The target is a bacterial (2Fe-2S)-binding protein, or possibly one domain of it.

Target sequence: MPLLDVEGFGTIDADDGTRLVNAVRATGADIGHRCGGQAKCTTCRVTFSEGEPGPMTRAEYDKLAQTNALGDYRLACQIRVDRPMTVTPLMLAEEMGWDNPGPEPAADVEPEAQWHEREALASEE

Starting nanobody, numbered sequentially along the chain: EVQLVESGGGLVQTGDSLRLSCAASGSVISGNLVAWFRQAPGKQRELVARVGHYGKLFYADFAKVRFTISRDTAKQTVYLQMSSLRPEDTAVYYCAVFIGTDSYWGQGTQVTVSS

Predicted structure:
């Protein structure tokens, strides 16, 4: 079971392939997921200090490119925990002044659970 | 439209202190999450410090002892006081404000720490 460390919230053993946004929630962190995990709102932003995967879903890549954020952070709703990871959530509901972090994300990655090399995604602009 | 302008960067020596400033257009600093990030060449952007909607402070582990975030809501300015600087702190430093589901970022200010 890969170890997930969430800065400020501690460490858990995540089942292999667990959706990162849900693993972060399991530590008690109120990470944003205002669109319900569809890569539309970007409130599930994290930065990695360890274990950042290279490939991205089309939804994550397109959203980060659209908002000029490629290389700035990742979207936890578009990532599975498949290796030891250390992350920092950037938008927490309490710190943002929200009543709640958003609708609960599904257990698996949506809208499309397929990952591609970033270079391949970039060439399809 | 929210505009953020960082200043105060420069070339300093190991052990020096430096204060970064981030001036915001409009009244956006109070009541919103404001943060400092940094990005060194070849690395991803990483959180340094933030102050939340209710005023709660959070610091990355590397910053906890040496850096202090503060804000002056009357001037709509965010500060990052950095002390005991090390070559590893060399990066472009960005301020950001998070409003709703959007974020607004400055252009960054370069901090270079020589050994």
């Amino acid at each position: 079971m890969p170890l997930l460390d969430v800065e400020g919230f501690g460490t858990i053993d995540a089942d292999d392939g667990t959706r990162l946004v849900n693993a972060v929630r399991a530590t008690g962190a109120d990470i944003g997921h205002r669109c319900g995990g569809q890569a539309k709102c970007t409130t599930c932003r994290v930065t990695f200090s360890e274990g950042e995967p290279g490939p991205m879903t089309r939804a994550e890549y397109d959203k980060l490119a659209q908002t000029n954020a490629l290389g700035d952070y990742r979207l936890a709703c578009q990532i599975r925990v498949d290796r030891p990871m250390t992350v920092t959530p950037l938008m927490l509901a309490e710190e943002m002044g929200w009543d709640n972090p958003g609708p609960e994300p599904a257990a698996d990655v949506e809208p499309e659970a397929q990952w591609h090399e970033r270079e391949a995604l970039a060439s399809e602009e | 439209e929210v505009q953020l302008v960082e200043s105060g960067g420069g070339l300093v020596q190991t052990g020096d202190s430096l204060r970064l400033s981030c001036a915001a257009s409009g009244s956006v600093i109070s009541g919103n999450l404001v943060a400092w990030f940094r990005q060194a060449p070849g690395k991803q952007r990483e959180l340094v410090a933030r102050v939340g909607h209710y005023g709660k402070l959070f610091y990355a582990d590397f910053a906890k002892v040496r850096f202090t975030i503060s804000r002056d809501t009357a001037k709509q300015t965010v500060y990052l006081q950095m002390s005991s600087l090390r070559p590893e702190d060399t990066a472009v430093y960005y301020c950001a404000v998070f409003i709703g589901t959007d974020s607004y970022w400055g252009q960054g200010t370069q901090v270079t720490v020589s050994s």

All structures and mutation effects described here are computational predictions, not measurements.

Trial 1 makes I99G in the binder's CDR3, where the isoleucine only grazes target M96. The variant scores below the starting design, which remains the reference. It cannot be placed on the target with confidence. So marginal a contact hardly explains this, but glycine may loosen a loop that the isoleucine helps to shape.

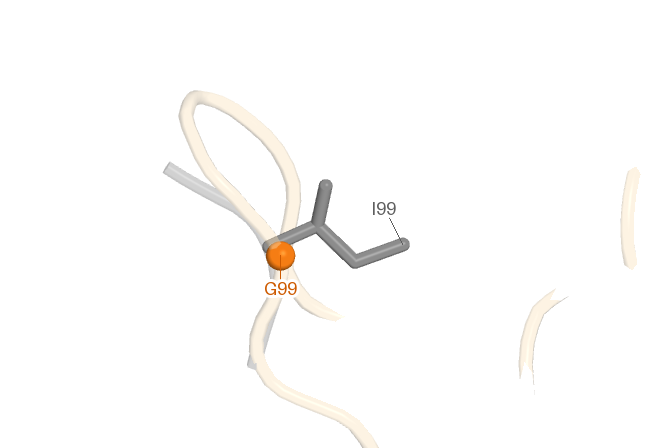
I99G is laid onto the reference pose with the old side chain in gray and the new residue in orange; target residues, blue in close-ups, are too distant to appear. Each close-up shows one of several predicted models, with close polar atoms joined by dashes; some don't hold up in repeat predictions, and the text doesn't count them.

Trial 2 tests F98Y, adding a hydroxyl to a CDR3 ring that rests against target M91 and M96. It outperforms the reference in silico and takes its place. The tyrosine keeps both methionine contacts, while in the framework, binder Q44 loses its hydrogen bond to the backbone of target F48 and binder R45 loses its packing and salt bridge with target D72. Aromatic rings pair well with methionine, but no new contact accounts for the gain.

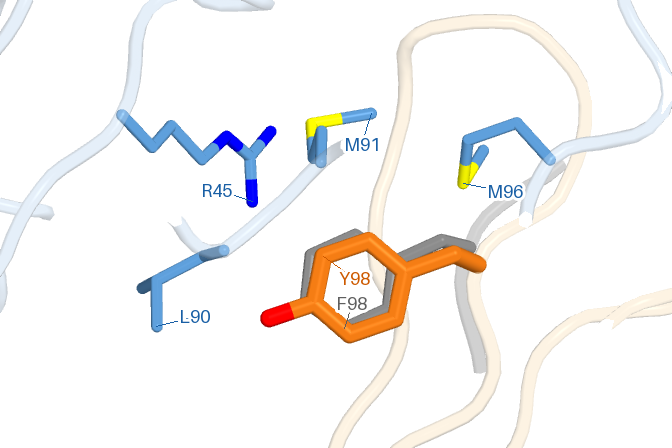
F98Y is shown with target R45, L90, M91 and M96.

Trial 3 combines L33F+S103E. In CDR1, L33 lies against target E95 and M96, and in CDR3, S103 hydrogen-bonds to target R45. The pair is predicted to bind far worse and is dropped. No reliable pose emerges. The phenylalanine may be too bulky or the glutamate too long, and the trial cannot separate these possibilities.

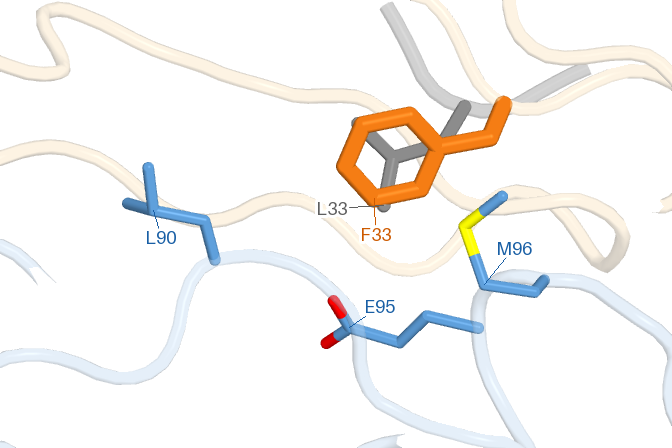
L33F is shown with target L90, E95 and M96.

Trial 4 introduces F58P in CDR2, replacing a ring that touches target E7. The variant scores far below the reference, and its binding mode is uncertain. Proline removes both the aromatic surface and a backbone hydrogen-bond donor, so it may distort the local structure as well as cost a contact.

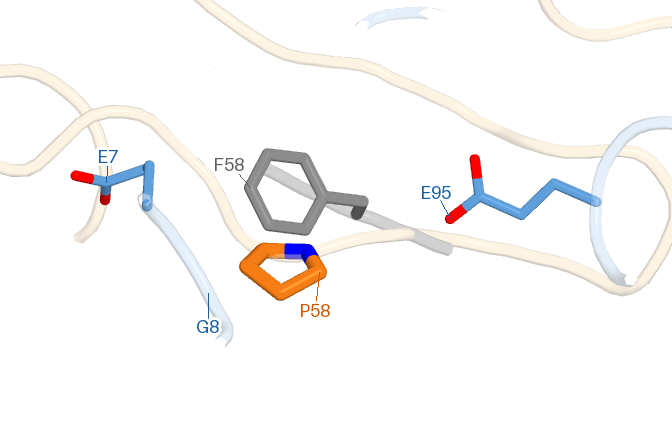
F58P appears beside target E7, G8 and E95.

Trial 5 makes Y54N+T101E. Binder Y54, in CDR2, leans on target E94 and G97, while T101, in CDR3, touches target T43 and forms a backbone hydrogen bond to target R45. The variant is far superior by the score, and both mutations enter the reference. N54 only brushes target E94 and E95, and E101 lies against target R34 and T43. A negative charge may suit the neighborhood of that arginine, and a small amide may fit better beside the glutamates, but neither mutation can be credited alone.

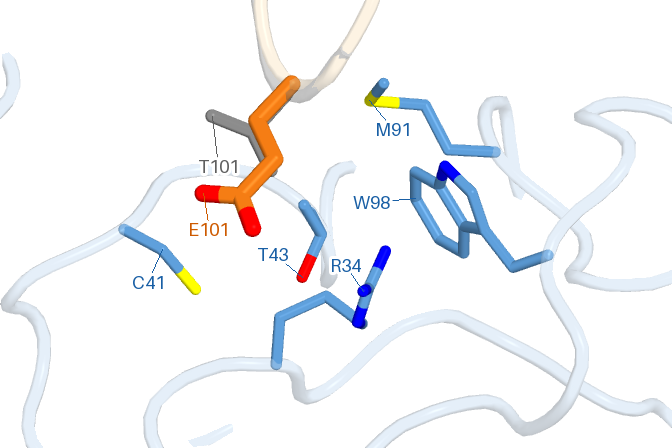
T101E is shown among target R34, C41, T43, M91 and W98.

Trial 6 applies E101Y to the glutamate now touching target R34 and T43. The mutation is predicted to stabilize the complex, and this design becomes the reference. Y101 hydrogen-bonds to target R34, nestles against R34, C41, T43 and W98, and makes a backbone hydrogen bond to target R45. Tyrosine probably suits this partly polar, partly aromatic site because it offers a broad ring with a polar tip.

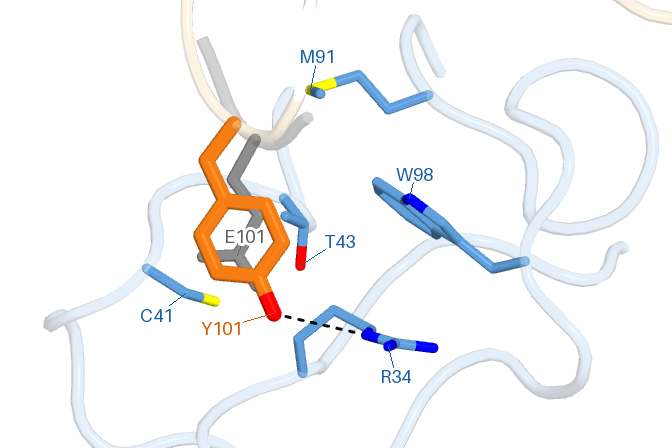
E101Y is shown among target R34, C41, T43, M91 and W98.

Trial 7 tests H53R in CDR2. The histidine contacts target M96 and G97, and its backbone hydrogen-bonds to that of target E95. The variant scores about level with the reference, so H53 stays. Arginine preserves the backbone bond and the M96 contact, and trades the G97 contact for a hydrogen bond to the M96 backbone. The position may be tolerant because its link to E95 needs no particular side chain.

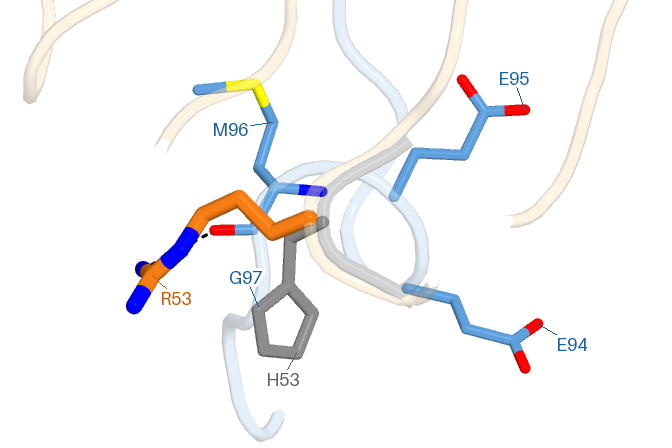
H53R appears with target E94, E95, M96 and G97.

Trial 8 pairs Y101E+S103D, changing the tyrosine seated among target R34, C41, T43 and W98 and the serine bonded to target R45. Predicted binding is essentially unchanged, and the reference is kept. E101 touches only target R34 and T43, while D103 forms a salt bridge with target R45. Since glutamate at 101 is otherwise inferior to tyrosine by the score, the aspartate probably makes up the difference through this charge pairing.

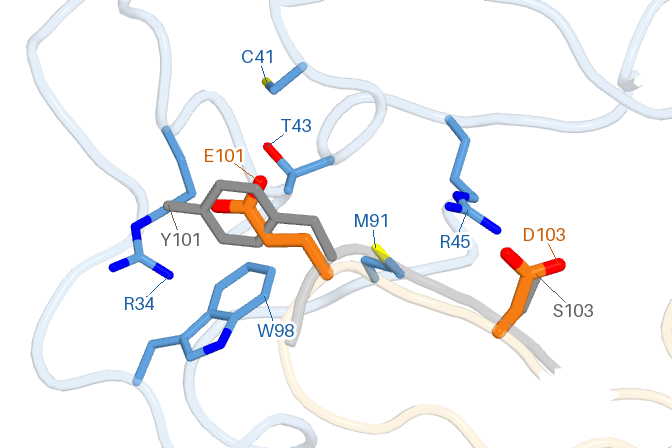
Y101E+S103D is shown with target R34, C41, T43, R45, M91 and W98.

Trial 9 makes R50N+S103E. Binder R50, in CDR2, lies along target E95, forms a salt bridge with it and hydrogen-bonds to the backbone of target P89; S103 bonds to target R45. The variant underperforms badly in silico and is discarded. It yields no dependable pose. Asparagine is uncharged and probably too short to do the arginine's job, although S103E, also present in trial 3, could be responsible in part or in full.

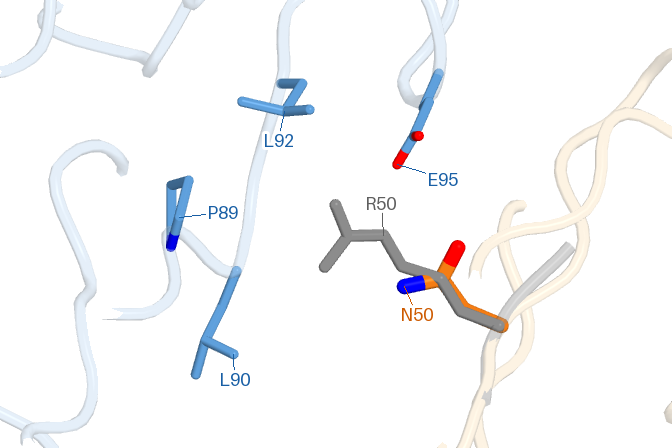
R50N is laid onto the reference pose near target P89, L90, L92 and E95.

Trial 10 applies Y98F, removing the hydroxyl from the ring that contacts target M91 and M96. This reversion scores far below the reference. F98 keeps both methionine contacts and also touches target R45. The links from binder Q44 to target F48 and from binder R45 to target D72 return, and binder K56 gains a salt bridge with target E94. More contacts therefore need not mean a better design. The result agrees with trial 2, and the hydroxyl may influence how the whole nanobody sits.

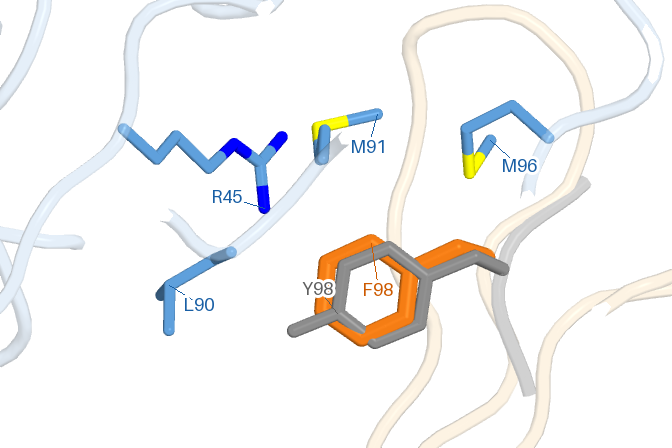
Y98F is shown with target R45, L90, M91 and M96.

Trial 11 tries Y101T at the binder position facing target R34, C41, T43 and W98. It is predicted to destabilize the complex markedly, so the tyrosine remains. Threonine retains only the T43 contact and appears too short to span the site or bond with R34.

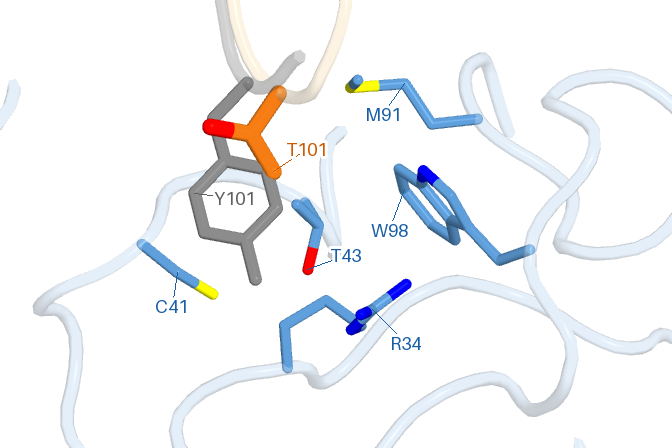
Y101T appears among target R34, C41, T43, M91 and W98.

Trial 12 introduces G52A+K56M in CDR2, where G52 just skims target E95 and K56 skims both E94 and E95. The pair is far inferior by the score and is not kept. A52 now presses on target E95 and M56 on E94. Elsewhere, binder H53 gains packing with target E95 and binder Q44 bonds to the backbone of target F48, but Y101 loses touch with target C41. The added methyl may crowd the interface, or the acidic patch may favor lysine's charge; the effects are not separated.

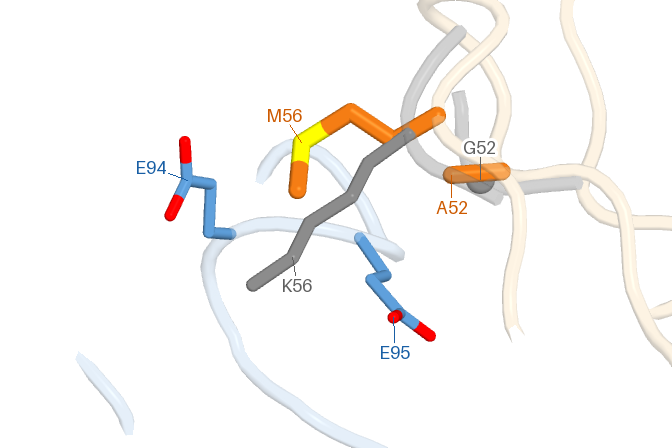
G52A+K56M is shown beside target E94 and E95.

Trial 13 tests Y98H, placing a different ring where tyrosine meets target M91 and M96. The variant is predicted to bind much worse than the reference, and no trustworthy placement is found. Histidine is smaller and more polar, and likely a poorer partner for the methionines.

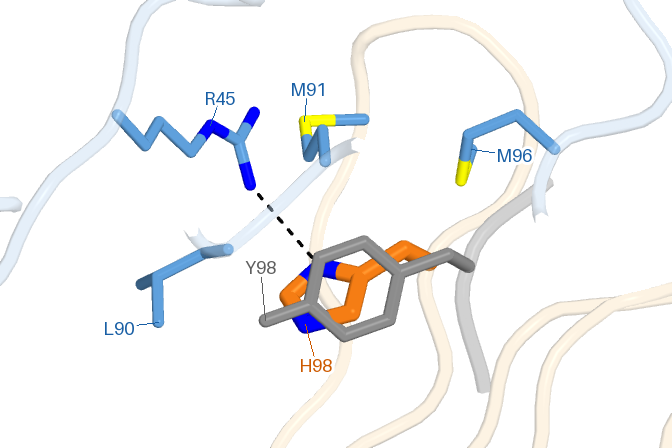
Y98H is shown with target R45, L90, M91 and M96.

Trial 14 combines K56R+Y101F. The lysine sits at the fringe of target E94 and E95, and the tyrosine hydrogen-bonds to target R34 while contacting C41, T43 and W98. The variant scores far below the reference and is set aside. R56 gains packing and a salt bridge with target E95, and binder N54 settles against E94. F101 still touches target R34, T43 and W98, but loses C41 and the hydrogen bonds to target R34 and R45. The missing hydroxyl is a plausible cause, though K56R may contribute.

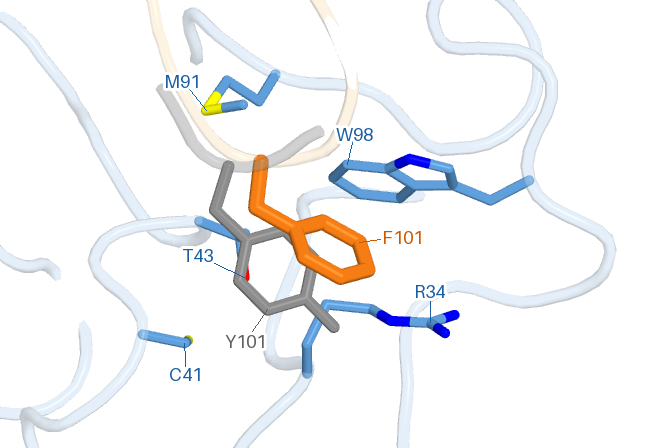
Y101F is shown among target R34, C41, T43, M91 and W98.

Trial 15 makes F58Y, adding a hydroxyl to a ring that now rests on target E7 and T88. In silico, it underperforms the reference by a wide margin. Y58 makes only glancing contact with those residues, and binder D61 loses its backbone hydrogen bond to target E7, along with the close approach of their like charges. Binder Q44 engages target T47 and F48, and binder R45 pairs with target D72. There may be no room for the hydroxyl unless the nanobody shifts.

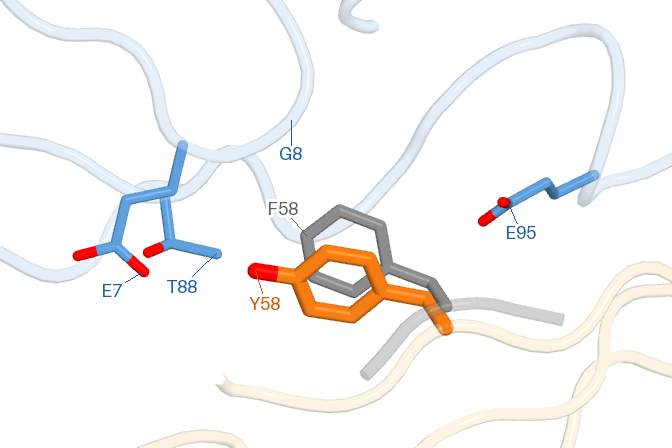
F58Y appears with target E7, G8, T88 and E95.

Trial 16 puts Y101K in place of the ring lodged against target R34, C41, T43 and W98. The mutation is predicted to destabilize the complex greatly and is rejected. Only the backbone hydrogen bond to target R45 survives. Lysine lacks a flat packing surface, and its charge is probably unwelcome near the target's arginines.

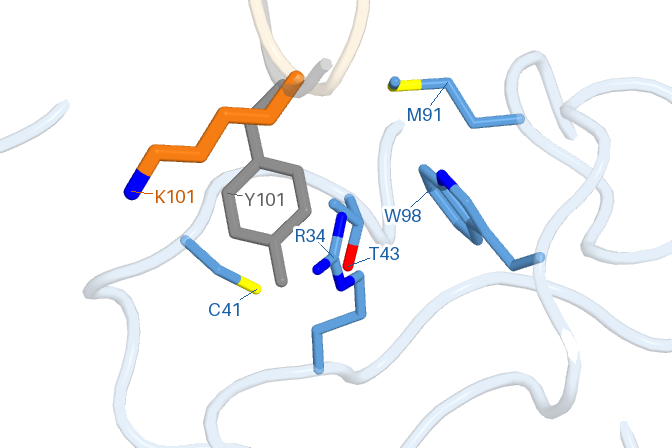
Y101K is shown among target R34, C41, T43, M91 and W98.

Trial 17 tests N54R, where the reference's asparagine hydrogen-bonds to target E94. The two designs are comparable by the score, and N54 is retained. The arginine finds no consistent partner on the target, while binder R45 gains a salt bridge with target D72. This suggests that the bond to E94 is dispensable.

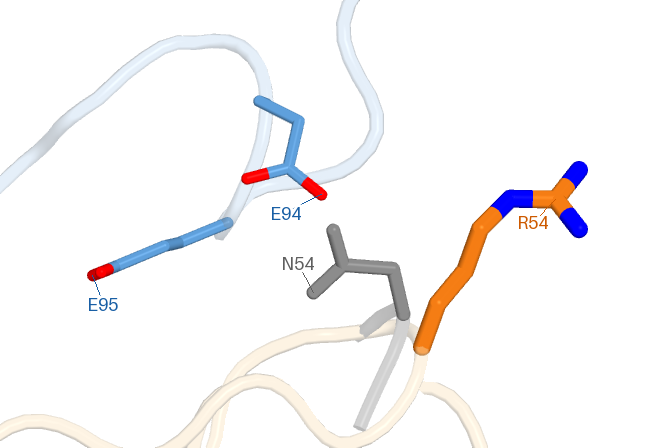
N54R appears beside target E94 and E95.

The best design overall is the reference established in trial 6, which carries Y54N+F98Y+T101Y relative to the start. It is predicted to bind far better than the starting nanobody, with a confidently modelled interface.

Final sequence: EVQLVESGGGLVQTGDSLRLSCAASGSVISGNLVAWFRQAPGKQRELVARVGHNGKLFYADFAKVRFTISRDTAKQTVYLQMSSLRPEDTAVYYCAVYIGYDSYWGQGTQVTVSS

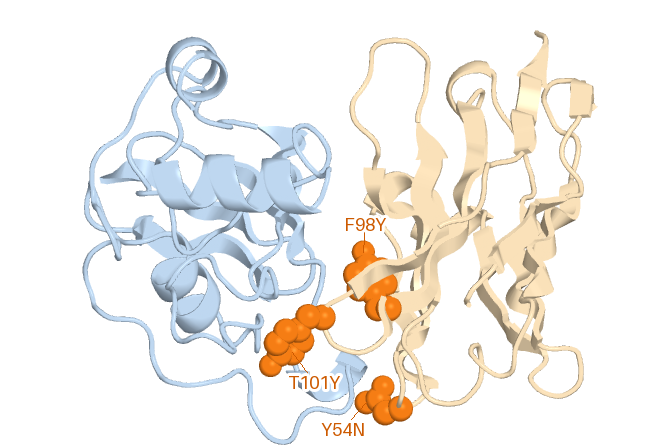
The final complex is shown with the target in pale blue, the binder in pale orange and the side chains of Y54N+F98Y+T101Y as orange spheres.

Against this target, the predictions most clearly favor tyrosines at binder positions 98 and 101. Y98 covers target M91 and M96, and neither phenylalanine nor histidine substitutes for it. Y101 packs among target R34, C41, T43 and W98 and hydrogen-bonds to R34; glutamate scores lower there, and threonine and lysine far lower. Position 103 suits a short polar partner for target R45, either serine or aspartate, though aspartate is tested only alongside E101.

Outside CDR3, the favored design keeps phenylalanine at 58 against target E7 and T88, arginine at 50 paired with target E95, and the hydrophobic L33 and F37 on target M96 and L90, respectively. Of these, only position 58 is tested in isolation. Positions 53 and 54 are more permissive, each accepting arginine without gain.

The predictions disfavor proline or tyrosine at 58 and glycine at 99. They also disfavor L33F+S103E, R50N+S103E, G52A+K56M and K56R+Y101F as pairs. Extra framework contacts with target F48 and D72 are no sign of improvement, since they often appear in designs that score below the reference.